# Nanobody design against a DUF1320 domain-containing protein

The target, a DUF1320 domain-containing protein from Geobacteraceae: MYCTLEDIKKSRVQEARLIQLTDDADTGEVNEEAVNGAISDAGEMIDGFLRGRYPLPLNPVPGLIRTIALDLATYGIYGLKPEFELPKLVGDRYQTSTKLLMRIQDGKMDLYEKDEPAQVQASGGPAFIQGTSVFTEERLKNF

The starting nanobody, numbered sequentially along the chain: EVQLVESGGGLVQAGGSLRLSCVASGIDLGLYVMAWYRQPPGNERDWVATIGLSMIRYADSVKGRFTVSRDNAKNTLYLQMNSLEPEDTATYYCWDFVHKIWGQGTLVTVSS

Modelled complex:
């Protein structure tokens, strides 16, 4: 995950709007599962573009990637209710962020400064037990 | 530029089935939220179904009868329509949510 529900509420979609977009059960609350699903989809899309160029998941998460994740997740949330007008800014940010991911994927844009040492972090990766390297999850072939 | 072209419409008897296609060009269809709408004669366009990145939603009037899908290799969106009723008669459009582009539509006529 490259962003959080709180990030979305703070900078992208006010809580009242999130309720309108996600609360199919009429609970009066944000459907956190739906928002977290959109955040997860955004992270998987980012990973798909970056796989093979960067160790995944990214650590530390660059500010640009957090911004891209917010843009992708916000678009996904609006896509839950297409009967609502997609705000122009949300659509524009999605298209810009998708283009940035393509540029990063093609090597036309770097996530880290050229002389910055490689990031070596054990946290945020697949579960890794000392002396065992086990990928117990089957990868989703569609993303 | 983005273009959407629907096909597969026609005349069918009530209870029958049709599969509509929407071929996209100018975008990678798998990266975008897409939808089907329909416009009954003399009425406004009504939402039918949406296919997002991982989620699919249907209007209540078509749940259980219609299925949306896509084939990313052919850059094509599909609408499988089963158990058709005369009230399903409409021009069907595919819709690109972010680019706000409609196709030209394909007419479905369901006779009793």
């Amino acid at each position: 995950m490259y962003c959080t529900l709180e990030d979305i509420k703070k900078s992208r979609v006010q809580e009242a709007r999130l309720i309108q977009l996600t609360d199919d059960a009429d609970t009066g609350e944000v459907n956190e599962e739906a928002v977290n699903g959109a955040i997860s989809d955004a992270g998987e899309m980012i990973d798909g573009f970056l796989r093979g160029r960067y160790p995944l998941p990214l650590n530390p998460v660059p500010g640009l990637i957090r911004t891209i994740a917010l843009d992708l997740a916000t678009y996904g949330i609006y896509g839950l209710k297409p009967e609502f007008e997609l705000p122009k800014l949300v659509g524009d940010r999605y298209q810009t962020s998708t283009k940035l991911l393509m540029r990063i994927q093609d090597g036309k844009m770097d996530l880290y400064e050229k002389d910055e040492p490689a990031q070596v972090q054990a946290s945020g990766g697949p579960a890794f037990i000392q002396g065992t390297s086990v990928f117990t999850e089957e990868r989703l072939k569609n993303f | 530029e983005v273009q959407l072209v629907e096909s597969g419409g026609g005349l069918v008897q009530a209870g029958g089935s049709l599969r509509l296609s929407c071929v996209a060009s100018g975008i990678d269809l798998g990266l975008y939220v897409m939808a089907w709408y329909r416009q009954p004669p003399g009425n406004e366009r009504d939402w039918v179904a949406t296919i997002g990145l991982s989620m699919i939603r249907y209007a209540d009037s078509v749940k259980g009868r219609f299925t949306v899908s896509r084939d990313n290799a052919k850059n094509t969106l599909y609408l499988q329509m089963n158990s058709l009723e005369p009230e399903d008669t409409a021009t069907y459009y595919c819709w690109d949510f972010v680019h706000k582009i409609w196709g030209q539509g394909t007419l479905v006529t369901v006779s009793s």

All structures and outcomes here are computed predictions, and none comes from a laboratory measurement.

## CDR1 and CDR3 around target Y94

The first variant makes the replacement L31Y in the binder's CDR1 and is predicted to bind more weakly than the starting design, our initial reference. L31 rests against target M45, and its backbone hydrogen-bonds to target Y94. With tyrosine, the complex cannot be modelled confidently, so poor accommodation of the rigid ring is only a guess.

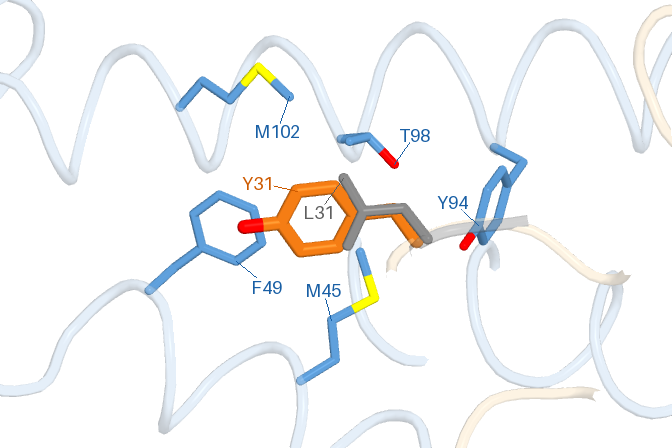
L31Y near target M45, F49 and Y94, with the old side chain gray, the new one orange and target residues blue. Here and below, any dashes link polar atoms that lie close in one sampled model; the description keeps to bonds found in a majority of the models.

V98L, in CDR3, brings a large predicted gain. Valine sits against target Y75, L86, G91 and Q95; leucine keeps these neighbours and also reaches Y94. Its extra carbon probably fills this largely nonpolar site more completely. This variant becomes the reference.

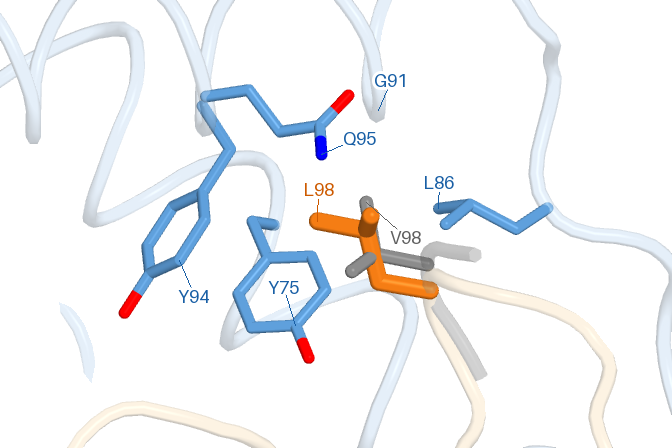
V98L among target Y75, L86, G91, Y94 and Q95.

## Target D41 and the loop from K81 to L86

With T50V and S54D together in CDR2, the modelled interface deteriorates sharply. Binder position 50 touches target P82 either way. S54, however, hydrogen-bonds to target D41, whereas aspartate loses that bonding and puts one negative charge beside another. Repulsion is a plausible cause, though T50V may contribute.

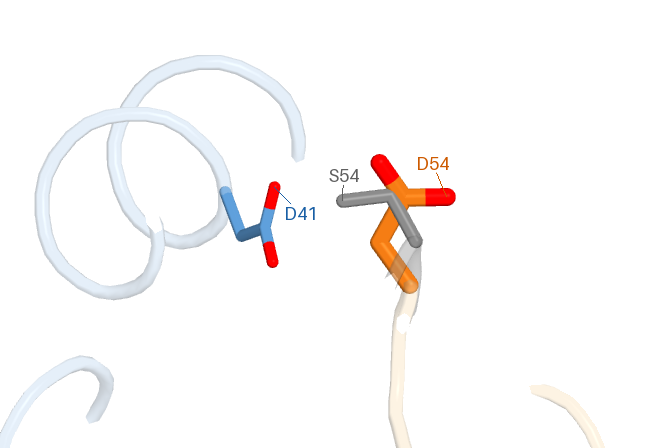
S54D beside target D41.

F97K, in CDR3, is predicted to weaken binding. The phenylalanine lies against target Y75, Y78, G79, P82 and L86. Lysine keeps only L86 as a packing partner, but hydrogen-bonds to the backbone of target Y78, K81 and F84. Binder T50 also loses contact with target P82, and binder R57 stops packing against target L80. In this setting, the new bonds apparently do not repay the lost packing.

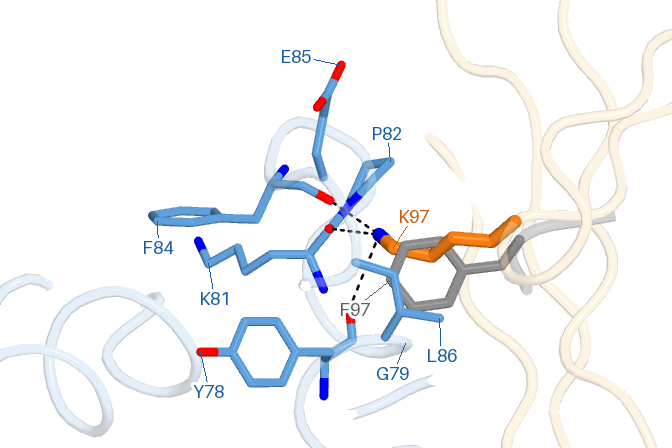
F97K with target Y78, G79, K81, P82, F84, E85 and L86.

Pairing S54D with K100I in CDR3 gives a large predicted loss. In the reference, S54 bonds to target D41, while K100 only grazes target E85 and L86. The variant has no reliable modelled placement. Aspartate at 54 now features in two heavy losses, which suggests charge repulsion without isolating it.

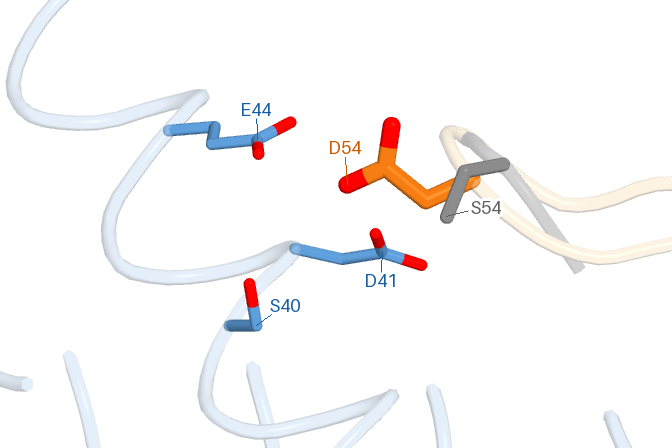
S54D near target S40, D41 and E44, with the variant laid onto the earlier design's pose.

## The surface around target Y75 and Y94

The CDR1 variant Y32F underperforms badly in silico. Either ring lies against target Y94, but binder W47 loses contact with target P82, and binder L98 with target L86. Removing the hydroxyl may shift how the nanobody sits; the local contacts do not explain the loss.

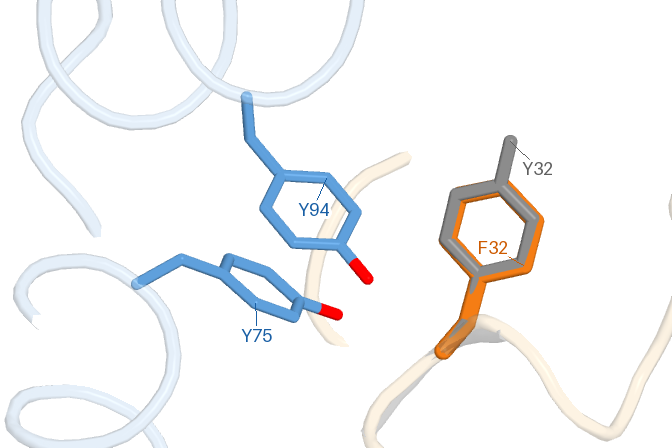
Y32F beside target Y75 and Y94.

Combining V33I in CDR1 with F97K is predicted to strengthen binding. Like valine, I33 touches target Y75 and G79 and hydrogen-bonds to Y75 through its backbone. K97 again trades aromatic packing for bonds to the backbone of target Y78, K81 and F84, and lies along E85 and L86. Binder L31, T50 and S54 give up some contact.

Because F97K alone underperforms against the same reference, V33I makes the difference here. Perhaps the larger isoleucine restores some packing near Y75 and G79, although its partners are unchanged. Both replacements enter the reference.

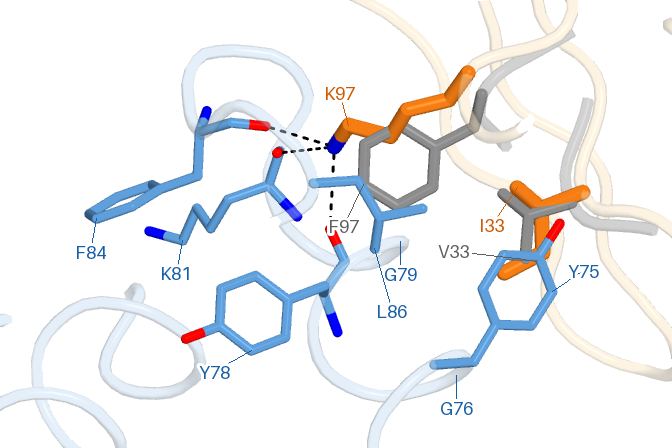
F97K and V33I near target Y75, G76, Y78, G79, K81, F84 and L86.

When G52F in CDR2 accompanies K100E, the modelled interface improves greatly. Glycine makes no lasting target contact, whereas F52 settles against target Y75, G76 and Y94. Since G76 has no side chain, it plausibly leaves room for a ring between the tyrosines. K100 only brushes target L86, and E100 has no stable partner.

Elsewhere, binder L31 returns to target M45 and binder S54 regains its backbone bond to target D41. Binder R57 loses a salt bridge to target D24, and K97 its bond to target K81. The new aromatic packing is the likelier source of the gain, but neither replacement is tested alone. Both are carried forward.

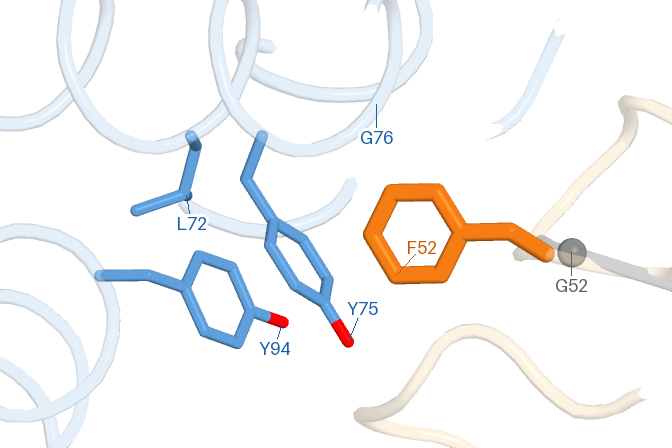
G52F with target L72, Y75, G76 and Y94.

Y32F together with S54I yields a predicted loss. F32 still meets target Y94, but I54 merely leans on target D41 where serine hydrogen-bonds, and binder L31 slips off target M45. Given the earlier result for Y32F alone, the loss cannot simply be assigned to position 54.

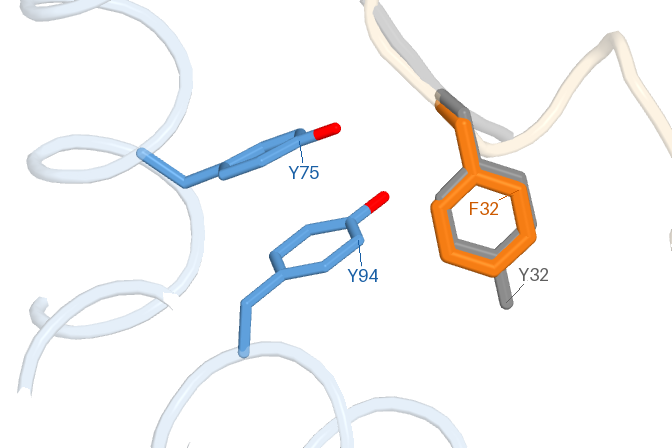
Y32F next to target Y75 and Y94.

A variant carrying L31R and L98V is predicted to bind more weakly. R31 preserves leucine's contacts with target M45 and F49, presumably through its aliphatic stem, along with the backbone bond to target Y94. V98 no longer reaches Y94. Binder K97 also loses its bond to target Y78, while binder R57 regains the salt bridge to target D24. The shorter side chain at 98 is the more evident suspect.

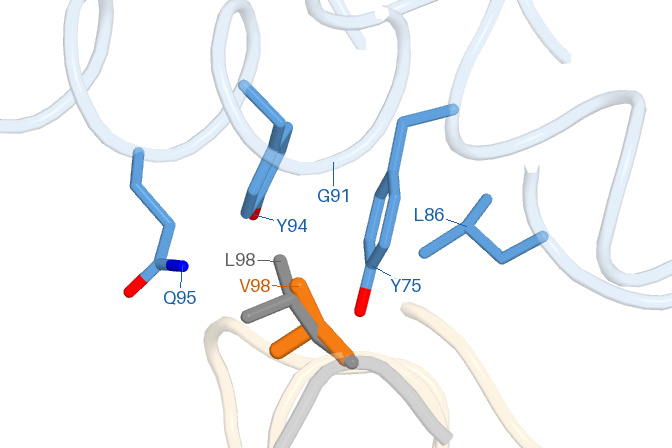
L98V among target Y75, L86, G91, Y94 and Q95.

## CDR3 at the target loop and CDR2 along the helices

K97T underperforms the reference in silico. Threonine still touches target L86 but lacks lysine's hydrogen bonds to the backbone of target Y78 and F84, probably because it is too short. Binder R57 gains contacts with target D24 and L80, but also nears the like-charged K81. Position 97 seems to need reach, whether for packing or for hydrogen bonding.

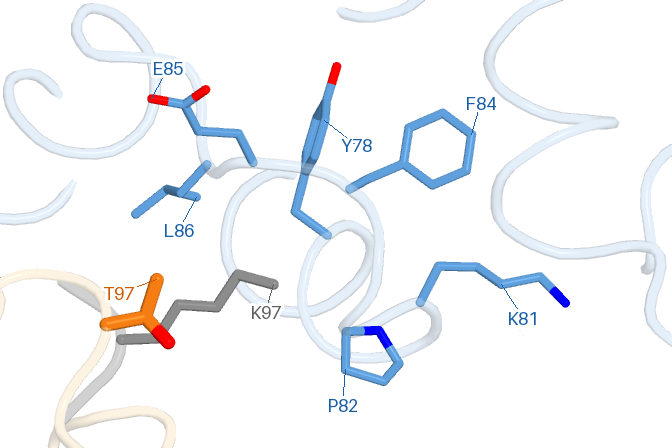
K97T near target Y78, K81, P82, F84, E85 and L86.

F52L with M55L, both in CDR2, is predicted to weaken binding greatly. L52 retains target Y75 but loses G76 and Y94. Binder M55 lies on target G79 and L80; leucine instead meets A38, G76 and L80 and forms a backbone bond to D41. Binder K97 also exchanges its bond to target Y78 for one to P82. The loop appears to rearrange, and losing the broad ring may matter most, though the two effects are not separated.

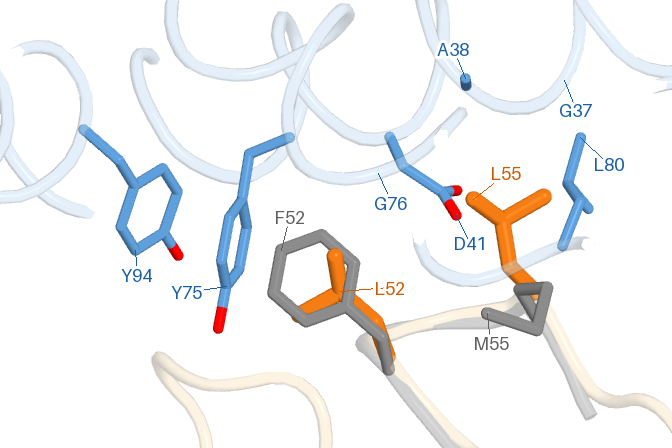
M55L and F52L with target G37, A38, D41, Y75, G76, L80 and Y94.

Y32I plus F52L also produces a large predicted loss. Both original rings lie against target Y94, and F52 additionally covers Y75 and G76. No dependable complex emerges for the variant, so we can only infer that smaller aliphatic side chains substitute poorly for this aromatic pair.

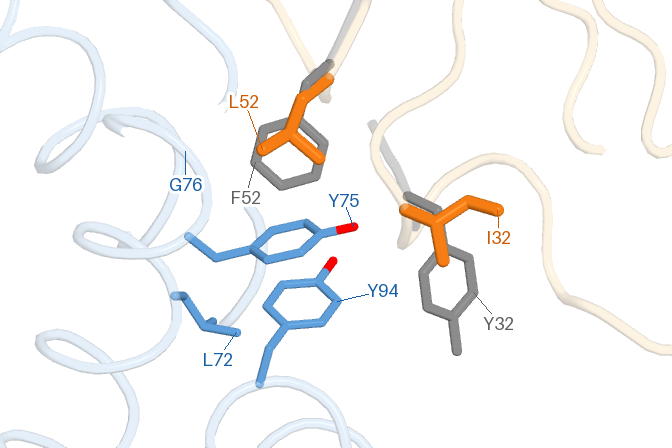
F52L and Y32I near target L72, Y75, G76 and Y94.

With L98V alone, the modelled interface deteriorates. Valine keeps target Y75, L86, G91 and Q95 but falls short of Y94, and binder K97 again loses its bond to target Y78. This mirrors the earlier V98L gain, and shows that the loss in the L31R pairing need not come from arginine.

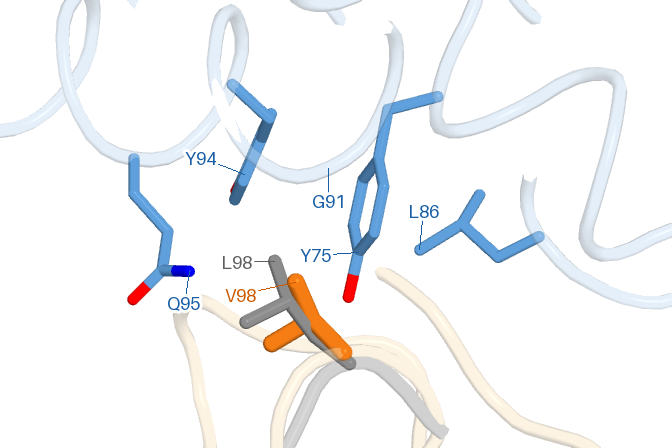
L98V beside target Y75, L86, G91, Y94 and Q95.

S54R leaves predicted binding essentially unchanged, so the reference keeps serine. Arginine gives up the hydrogen bonds to target D41, lies against that residue instead, and forms a salt bridge with target E44. The exchange seems about even, suggesting that this acidic patch accepts either a small hydrogen-bond donor or a positive charge.

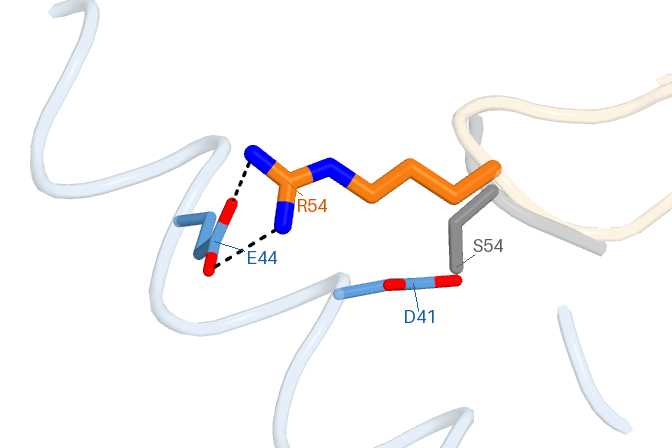
S54R with target D41 and E44.

The CDR2 pair F52I and L53E underperforms by a wide margin in silico. In the reference, F52 covers target Y75, G76 and Y94, and L53 rests on target D41 and M45. The variant's binding geometry is uncertain. Removing the ring and bringing a negative charge toward D41 could each be costly.

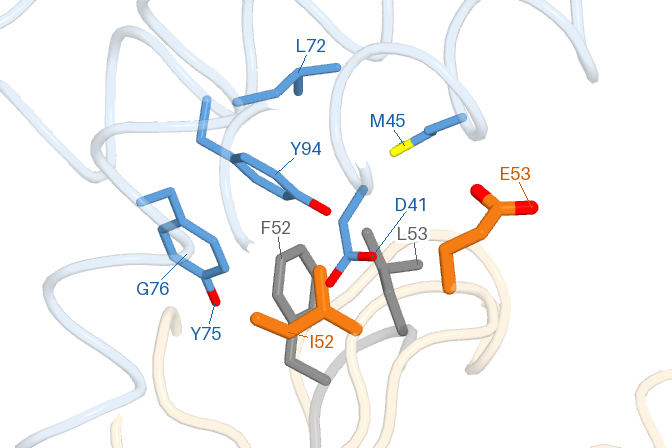
F52I and L53E near target D41, M45, L72, Y75, G76 and Y94.

L53N combined with M55Y is predicted to bind more weakly. N53 keeps target D41 and M45 as neighbours, though a polar amide probably suits methionine less well than leucine does. Y55 holds target L80 but loses G79. Binder L31 leaves target M45, and binder K97 loses its bond to target Y78. Binder R57 recovers its salt bridge to target D24, which evidently does not compensate. Either replacement could be responsible.

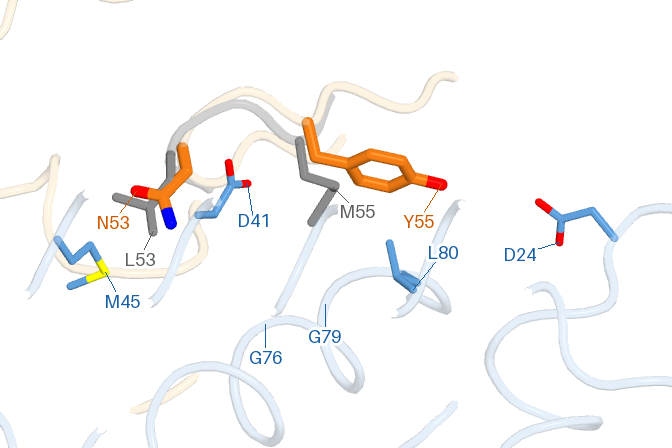
M55Y and L53N with target D24, D41, M45, G76, G79 and L80.

## The whole interface

The best design carries V33I, G52F, F97K, V98L and K100E. It has a confidently modelled interface and is predicted to bind far more tightly than the starting nanobody.

Its sequence: EVQLVESGGGLVQAGGSLRLSCVASGIDLGLYIMAWYRQPPGNERDWVATIFLSMIRYADSVKGRFTVSRDNAKNTLYLQMNSLEPEDTATYYCWDKLHEIWGQGTLVTVSS

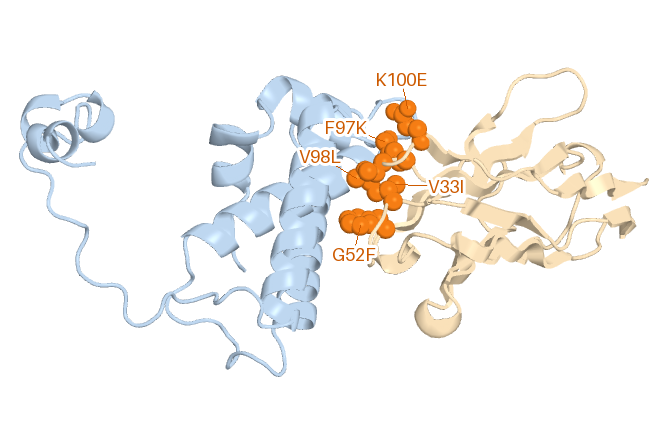
The final complex, with the target pale blue, the binder pale orange and side chains that differ from the start as orange spheres.

The predictions favor close hydrophobic and aromatic coverage of target Y75 and Y94. On the binder, this means leucine rather than valine at 98, tyrosine at 32 and, on the evidence of paired replacements, phenylalanine at 52. Lysine at 97, bonding to the target backbone at Y78 and F84, is favored when accompanied by isoleucine at 33.

Around this centre, the modelled interface retains binder L31 and L53 on target M45, M55 on target L80, W47 on target P82, and H99 bonded to target Q95. Facing target D41, serine and arginine serve about equally at binder position 54. The predictions argue against tyrosine at 31, threonine at 97 and removal of the Y32 hydroxyl. Less directly, they also disfavor aliphatic side chains at 52 and acidic ones at 53 or 54, beside the target's own negative charge.